Substitutions in an antibody Fv against a DUF2442 domain-containing protein

The target is a DUF2442 domain-containing protein from Pseudomonadota: MDWDVVKVKPLDGYRLHLKLADGKEGIVDLTPLLSKKGFQELQDRDYFCRVFPFLGALTWPNGQDISPEWVLEHLTPNTEEVPV

The starting Fv, with heavy and light chains each numbered sequentially: VH: QVQLVQSGAEVKKPGASVKVSCKASGYTFTSSGINWMRQAPGQGLEWMGWIDTFRGGTTYADKFQGRVTFTLDTSISTAYMELSRLRSDDTAVYYCARLRRGYFSSGIRLDIWGQGTLVTVSS VL: DVVMTQSPLSLPVTLGQPASISCRSSQSLSPNPGLNALHWYLQKPGQSPQLLIYLASKRFSGVPDRFSGSGSGTDFTLKISRVEAEDVGVYYCMQWITYPSTFGQGTKLEIK

In silico complex, binder last:
Amino acid sequence: MDWDVVKVKPLDGYRLHLKLADGKEGIVDLTPLLSKKGFQELQDRDYFCRVFPFLGALTWPNGQDISPEWVLEHLTPNTEEVPV
Amino acid sequence: QVQLVQSGAEVKKPGASVKVSCKASGYTFTSSGINWMRQAPGQGLEWMGWIDTFRGGTTYADKFQGRVTFTLDTSISTAYMELSRLRSDDTAVYYCARLRRGYFSSGIRLDIWGQGTLVTVSS
Amino acid sequence: DVVMTQSPLSLPVTLGQPASISCRSSQSLSPNPGLNALHWYLQKPGQSPQLLIYLASKRFSGVPDRFSGSGSGTDFTLKISRVEAEDVGVYYCMQWITYPSTFGQGTKLEIK
């Protein structure tokens, strides 16, 4: 899918830099999700950083995932290159 | 209550097409994908592909590529599967199922299934 | 395509006894250590399939705790600690590590 997440890089706080299959890049802030059922484990910074793309979704090792719809609604487009 | 309700049984001749509907209720239709499976009489389940209800992107199993088309009418929360150039071995029960993913929950899974639509292809 | 192989294909069980169903995949279903894209479904007679276990070991909402899933990589097991009459049907494993998603052949559980 064009909106599939293909690359993710954790940033400071609970932010992620994302690259989508259509070439769009941007930042999402996951702080609003950390209090939701099933997502409290992401509050551990070391665990939060273990995010990876899987079938186009943001995914964590214990099975948490974030829908593409949520990503697109909360993606802040960034035209500046994010430091590696 | 979350449910998927499919259109009724169909009888078709070889070479025809069939279009099965899958109407969703009880949840935000554009927040998840719709998968299509089939099950020939006395046989197991076969995945045909899926459509993302957010933007309409499709993925088809190679076996069905070129014969199957998935579409949406988001105004009535309905997905459609059309299978063309029907053969007798397309006789099966066709299921739609909701891909549960992402939103504040865990795991990629097919959590709600429609009741199935029998399509019989005979001369 | 990922081939999913279930055994046994037919499983007669005495009511109240344990049951075990094996599912083996032709390639690893693990995209990351500790995560396995393997799901279990039950199709009761005359019904559509219903989700039992997802991600190899997680019980879906409303599924009794007598159902458990285990395994990793290529070898997975569904166990029922004490079979009840309502457990009759065909059990399918399903992989979604890649496209196309594929199912095992099914295991028909019957009360003998």

All structures and effects on binding here are computed, not measured, and may be mistaken.

1. Problem: Heavy Asp52 in CDR-H2 lies against target Trp3, close to target Glu69, while heavy Ser106 in CDR-H3 grazes target Gly63 and Asp65. What do Asp52Arg and Ser106Pro do together? Solution: Predicted affinity rises sharply, and this variant becomes the parent. Arg52 rests on target Met1 and Trp3, and Pro106 fits against target Gly38, Phe39 and Gln64. Arginine probably relieves repulsion from Glu69, and proline may stiffen its loop, but their shares cannot be separated.

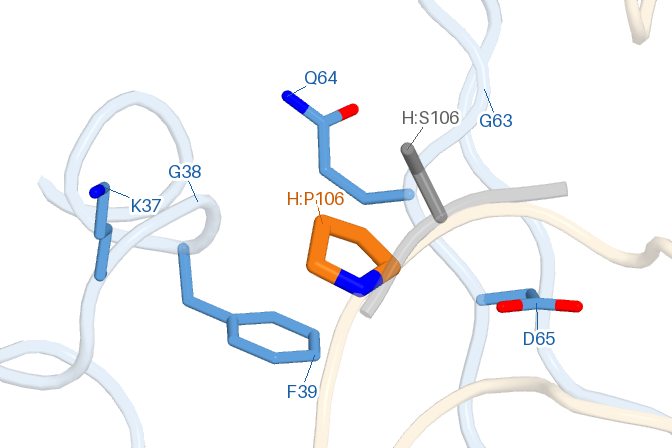
Heavy Ser106Pro near target Gly38, Phe39 and Gln64, with the old side chain gray, the new one orange and target residues blue. In every panel, a dashed line is a polar contact in that particular model; the text goes by what most predictions agree on, which may be fewer bonds.

2. Problem: Heavy Tyr103 in CDR-H3 contacts target Trp70, and light Pro31 in CDR-L1 sits against target Phe52 and Phe54. How do Tyr103Trp and Pro31Phe fare? Solution: The pair is predicted to be severely damaging, so the parent stays. No reliable bound structure emerges. Both substitutions add bulk, and either might crowd the interface.

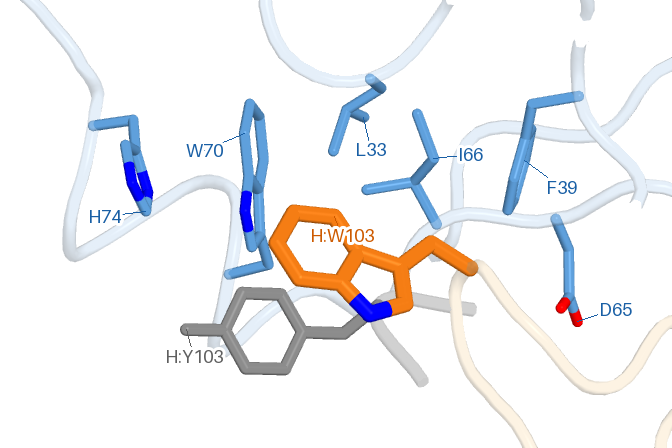
Heavy Tyr103Trp with target Leu33, Phe39 and Trp70.

3. Problem: In CDR-L1, light Asn32 leans on target Phe52 and light Pro33 just reaches target Pro61. What follows from Asn32Leu with Pro33Phe? Solution: The variant is predicted to bind worse and is set aside. Leu32 touches both Phe52 and Pro61, Phe33 still only skims Pro61, and heavy Arg52 gains a salt bridge to target Asp4. These gains do not explain the decline; perhaps the loop needs its asparagine or proline to hold its shape.

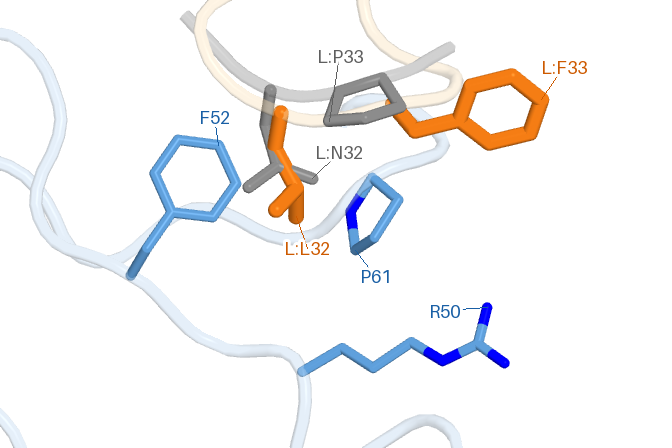
Light Asn32Leu and Pro33Phe beside target Arg50, Phe52 and Pro61.

4. Problem: Heavy Arg52 lies along target Met1 and Trp3, and light Gly34 in CDR-L1 brushes target Pro61. What happens with Arg52Pro and Gly34Ile? Solution: The modelled interaction gets much weaker, and neither substitution is kept. The Fv cannot be placed with confidence. Proline restricts the backbone and isoleucine removes glycine's freedom, so either loop could be distorted.

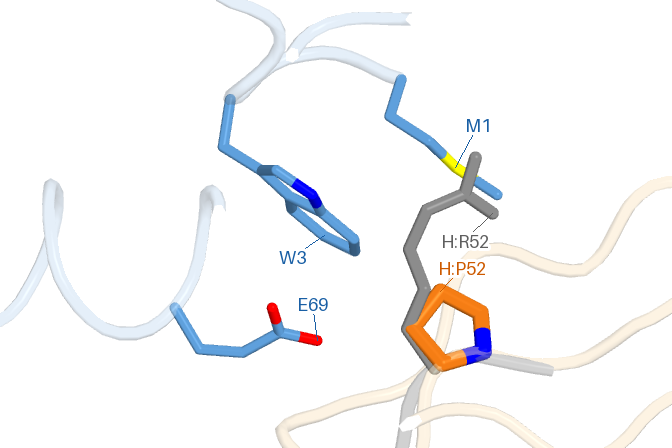
Heavy Arg52Pro with target Met1, Trp3 and Glu69.

5. Problem: Arg52Asp restores the original heavy residue beside target Met1 and Trp3, while heavy Ile108Phe enlarges a CDR-H3 side chain that hardly meets target Leu55 and Asp65. Which way does the prediction move? Solution: Predicted affinity falls, leaving the parent in place. Phe108 settles on Leu55 and Asp52 hydrogen bonds to Trp3, but the aspartate again sits near target Glu69. Light Lys58 also loses its hydrogen bond to the backbone of target Asn62. Renewed repulsion is a plausible cause, though Phe108 may contribute.

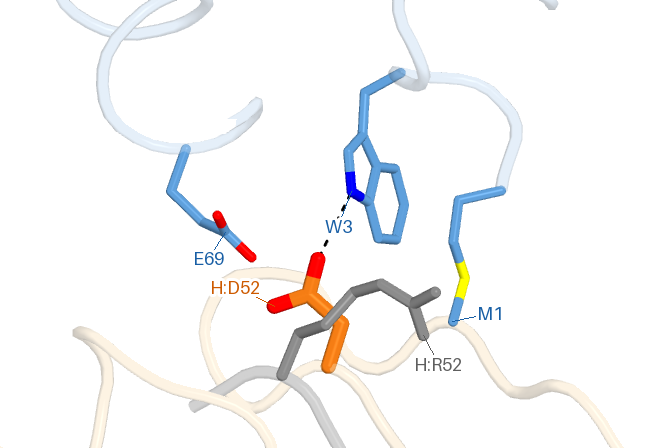
Heavy Arg52Asp beside target Met1, Trp3 and Glu69.

6. Problem: Heavy Phe54 in CDR-H2 covers target Glu69, Leu72 and Glu73, and light Leu35 in CDR-L1 touches target Phe52. What is the effect of Phe54Asn with Leu35Gly? Solution: The combination is computed to be highly unfavorable and is dropped. There is no dependable model of the complex, but removing hydrophobic surface from both chains probably costs packing.

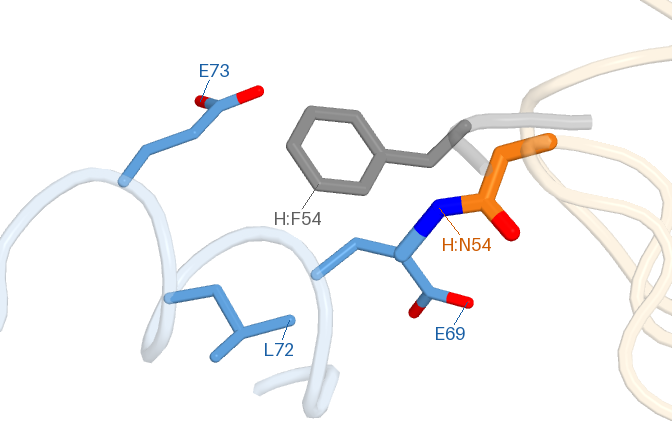
Heavy Phe54Asn with target Glu69, Leu72 and Glu73.

7. Problem: Suppose light Leu35, against target Phe52, changes alone. What does Leu35His do? Solution: This variant is predicted to bind better and becomes the parent. His35 keeps Phe52 and also reaches target Phe54 and Pro61. Elsewhere, heavy Tyr103 gains a backbone hydrogen bond with target Asp65, while heavy Arg52 slips off target Trp3 and heavy Pro106 off target Gly38. In this parent, a flat, polar ring may suit the junction of aromatic strand and neighboring loop.

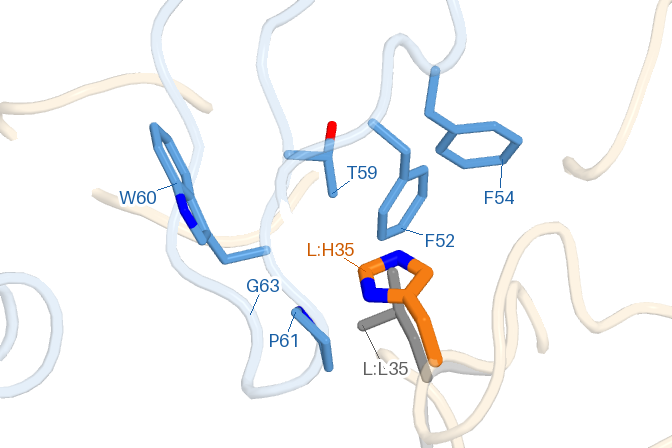
Light Leu35His among target Phe52, Phe54, Trp60 and Pro61.

8. Problem: Heavy Gly57 in CDR-H2 makes only glancing contact with target Met1 and Trp3. How does the interface respond to Gly57Trp? Solution: Predicted affinity falls steeply, so glycine stays. The tryptophan contacts target Trp3, Pro68, Glu69 and Leu72, but heavy Phe54 loses Trp3 and Leu72, and heavy Arg52 loses Met1. The large ring seems to gain its contacts by displacing its neighbors.

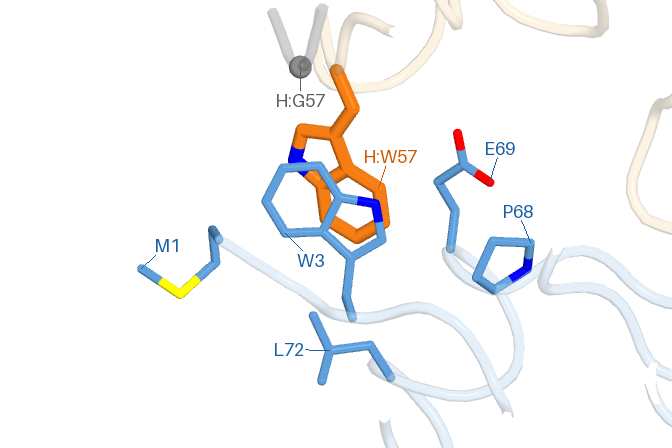
Heavy Gly57Trp with target Trp3, Pro68, Glu69 and Leu72.

9. Problem: In CDR-L3, light Ile97 rests on target Phe54 and light Tyr99 on target Leu55. What comes of Ile97Gly with Tyr99Phe? Solution: The variant is predicted to bind far worse and is not retained. Gly97 scarcely reaches Phe54, Phe99 has no lasting contact, and heavy Tyr103 loses its hold on target Phe39 and Asp65. Uncovering the hydrophobic patch at target Phe54 is a likely cost, although neither substitution is tested alone.

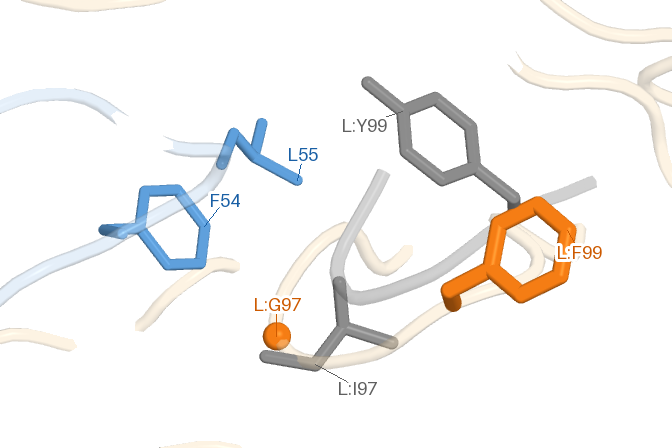
Light Ile97Gly and Tyr99Phe beside target Phe54 and Leu55.

10. Problem: In the current parent, heavy Arg52 leans on target Met1. What does Arg52Ile do by itself? Solution: It is computed to be strongly unfavorable, and arginine remains. Ile52 sits against target Trp3 and Glu69, while heavy Phe54 loses Trp3 and CDR-H3 loses contacts with target Phe39 and Asp65. Simply avoiding a negative charge here is evidently not enough. Arginine's reach, or its positive charge near acidic residues, probably matters.

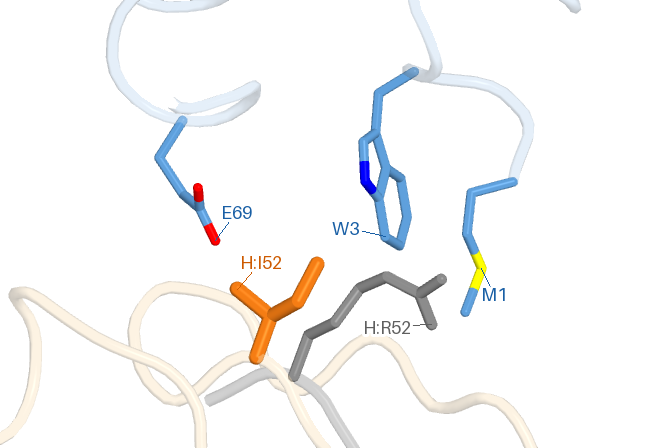
Heavy Arg52Ile near target Met1, Trp3 and Glu69.

11. Problem: Heavy Phe104 in CDR-H3 now only grazes target Lys36, and light Tyr99 contacts target Leu55. What about Phe104Pro with Tyr99Lys? Solution: The pair is predicted to be advantageous and is carried into the parent. Pro104 just brushes target Lys37 and Lys99 holds no stable contact, so direct contacts do not explain the gain. Nearby, heavy Arg52 regains target Trp3, heavy Pro106 regains target Gly38 and heavy Arg101 meets target Ala57, although heavy Tyr103 loses its bond to target Asp65. The benefit may come from how the loops settle.

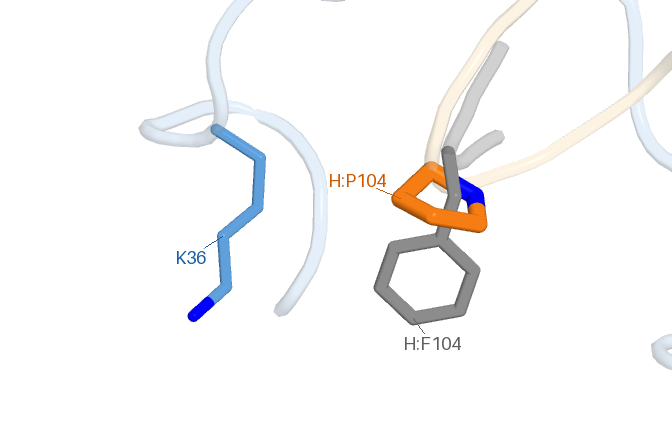
Heavy Phe104Pro beside target Lys36.

12. Problem: Heavy Arg52 touches target Met1 and Trp3, and the backbone of heavy Gly102 in CDR-H3 hydrogen bonds to target Asp65. How do Arg52Lys and Gly102Leu compare with the parent? Solution: Predicted binding is much worse, and the parent stands. No trustworthy arrangement of the complex is found. Lysine keeps the charge, so the trouble may be the loss of arginine's shape, a leucine crowding the loop near Asp65, or both.

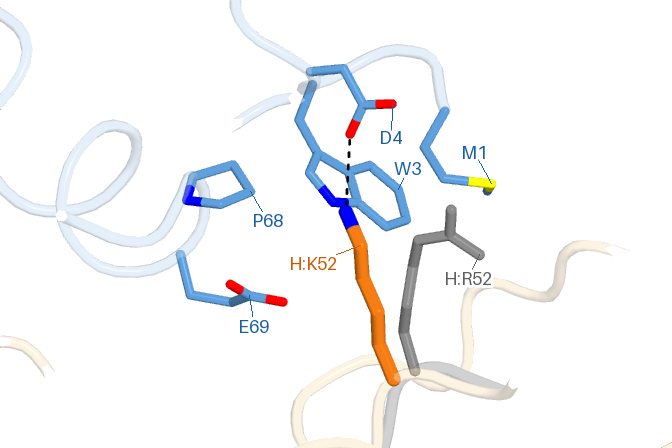
Heavy Arg52Lys with target Met1, Trp3, Asp4 and Glu69.

13. Problem: Light His35 now contacts target Phe52 and Pro61 and hydrogen bonds to the backbone of target Trp60 and Pro61. Light Ala37, also in CDR-L1, meets target Phe54. What do His35Ile and Ala37Asn bring? Solution: Together they are predicted to be very damaging, and both are discarded. Ile35 keeps only its packing against Pro61, and light Pro33 loses a backbone hydrogen bond to target Arg50. Asn37 still meets Phe54, but a larger, polar group may fit that ring poorly, and the branched isoleucine could share the blame.

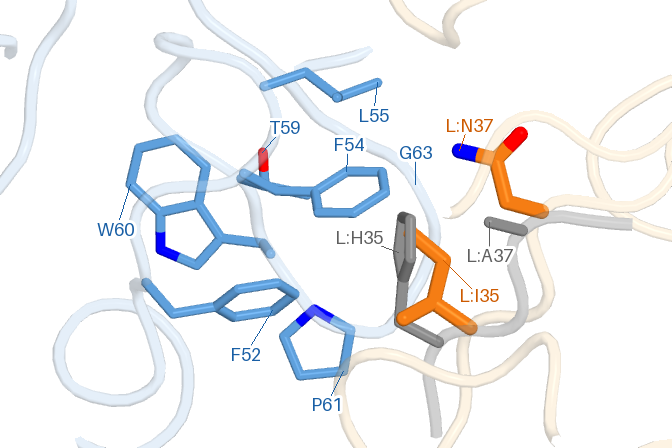
Light His35Ile and Ala37Asn among target Phe52, Phe54, Trp60 and Pro61.

14. Problem: Heavy Phe54 lies across Glu69 and Leu72 on a target helix. What is the result of Phe54Lys? Solution: The modelled interaction gets far weaker, so phenylalanine is kept. Lys54 stays against Glu69 and forms a salt bridge with target Glu73, but leaves Leu72. A charge pair, which must compete with water, apparently cannot replace the ring's hydrophobic packing.

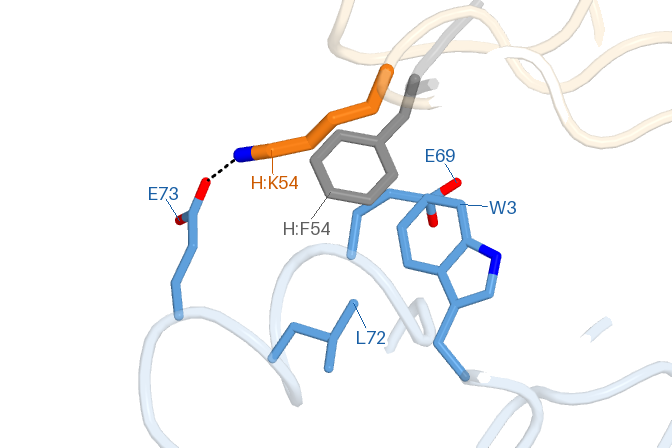
Heavy Phe54Lys beside target Glu69, Leu72 and Glu73.

15. Problem: Heavy Phe54 covers target Glu69 and Leu72, and the backbone of heavy Gly107 in CDR-H3 hydrogen bonds to target Gly63 and Asp65. Where do Phe54Leu and Gly107Tyr lead? Solution: Predicted affinity falls a long way, and the parent is unchanged. The leucine misses Leu72, while Tyr107 presses on target Gly63 and Gln64 without glycine's hydrogen bonds. Heavy Ile108 also loses its backbone bond to Asp65, which now pairs with heavy Arg101. Lost helix packing and a displaced CDR-H3 could each be responsible.

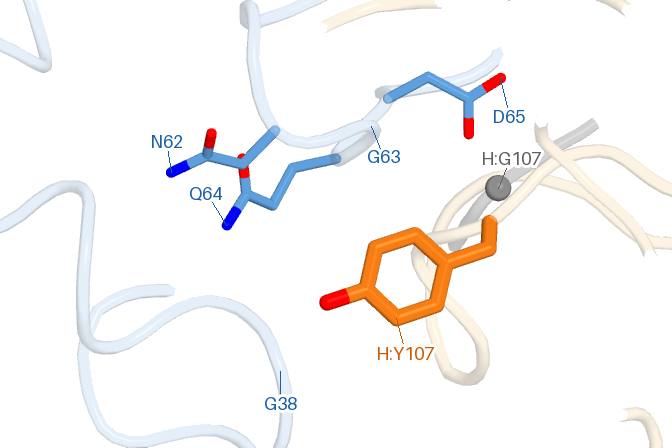
Heavy Gly107Tyr with target Gly63, Gln64 and Asp65.

16. Problem: Light His35 touches target Phe52 and Pro61 and bonds to the target backbone at Trp60 and Pro61. What does the reversal His35Leu do in this parent? Solution: It is predicted to be tolerated, with essentially no change, and the parent keeps histidine. Leu35 gives up the hydrogen bonds but lies on target Phe52 and Phe54, while heavy Arg52 gains a salt bridge to target Glu69. These exchanges may balance, and histidine's earlier advantage seems to depend on the surrounding sequence.

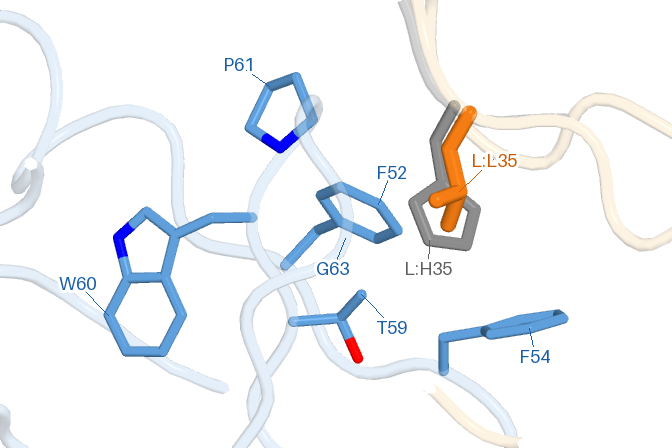
Light His35Leu near target Phe52, Phe54, Trp60 and Pro61.

17. Problem: Heavy Arg52 rests on target Met1 and Trp3, and heavy Pro106 on target Gly38, Phe39 and Gln64. How does Arg52Ile fare alongside Pro106Ser? Solution: This variant is computed to be very unfavorable and is left behind. Its bound position is too uncertain to show contacts. Arg52Ile is already costly alone in an earlier parent, so any further cost of losing proline cannot be judged.

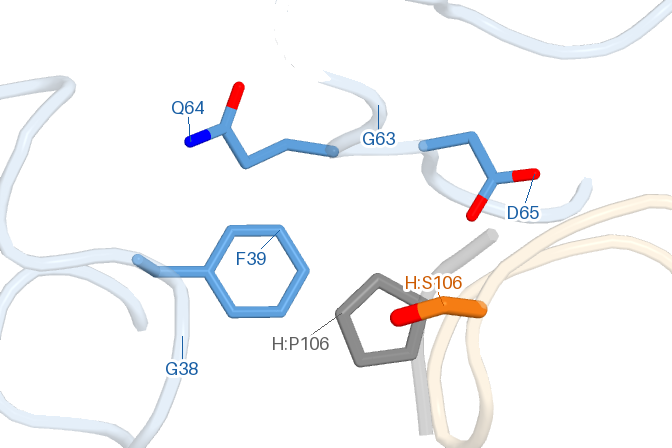
Heavy Pro106Ser with target Gly38, Phe39 and Gln64.

18. Problem: Light Pro31 sits against target Phe52 and Phe54. What does Pro31Phe do on its own? Solution: The Fv is predicted to bind much worse, and proline stays. No convincing complex forms in the model. A compact proline probably fits these rings, or shapes CDR-L1, in a way phenylalanine cannot. This substitution could account for variant 2, leaving the effect of heavy Tyr103Trp unknown.

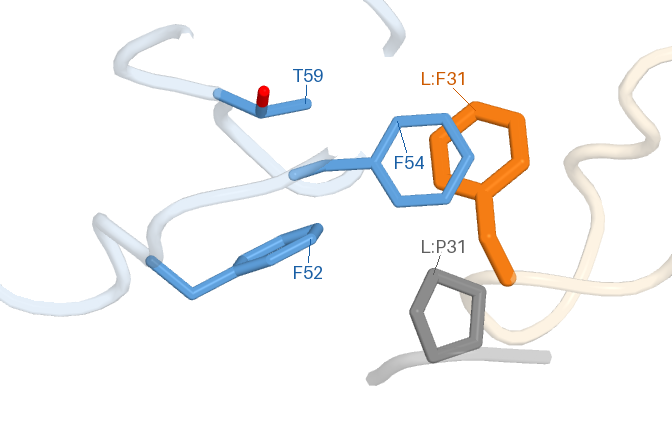
Light Pro31Phe beside target Phe52, Phe54 and Thr59.

Variant 11 ranks highest in the series and is predicted to bind far better than the start, with a confidently modelled interface. It carries heavy Asp52Arg, Phe104Pro and Ser106Pro, and light Leu35His and Tyr99Lys.

Its sequence is: VH: QVQLVQSGAEVKKPGASVKVSCKASGYTFTSSGINWMRQAPGQGLEWMGWIRTFRGGTTYADKFQGRVTFTLDTSISTAYMELSRLRSDDTAVYYCARLRRGYPSPGIRLDIWGQGTLVTVSS VL: DVVMTQSPLSLPVTLGQPASISCRSSQSLSPNPGHNALHWYLQKPGQSPQLLIYLASKRFSGVPDRFSGSGSGTDFTLKISRVEAEDVGVYYCMQWITKPSTFGQGTKLEIK

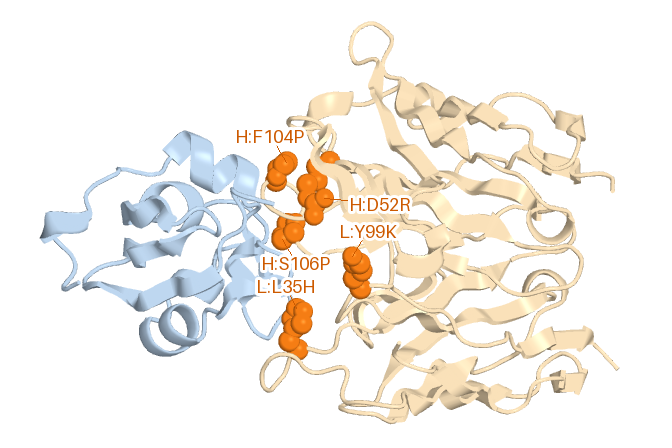
The whole final complex, with the target pale blue, the binder pale orange and side chains that differ from the start as orange spheres.

What, then, does this target want? Around target Met1, Trp3 and the acidic helix bearing Glu69, the predictions favor arginine at heavy 52 and a phenylalanine at heavy 54 that reaches target Leu72, with glycine at heavy 57 leaving them room. Single substitutions support each of these choices.

Along target Gly63 to Asp65, the favored CDR-H3 hydrogen bonds through the backbone of heavy Gly102, Gly107 and Ile108, while heavy Tyr103 and Pro106 cover target Phe39. The case for keeping these residues is less direct, since they change only in pairs. Over target Phe52, Phe54 and Leu55, the predictions favor proline at light 31, supported by nonpolar contacts from light Ala37, Trp96 and Ile97. Light 35 accepts histidine or leucine.

The predictions argue against isoleucine, and probably aspartate, at heavy 52, and against trading the ring of heavy Phe54 for a salt bridge. They also disfavor bulk at light 31, heavy 57 and probably the CDR-H3 glycines. Added contacts count for little when they disturb those already in place.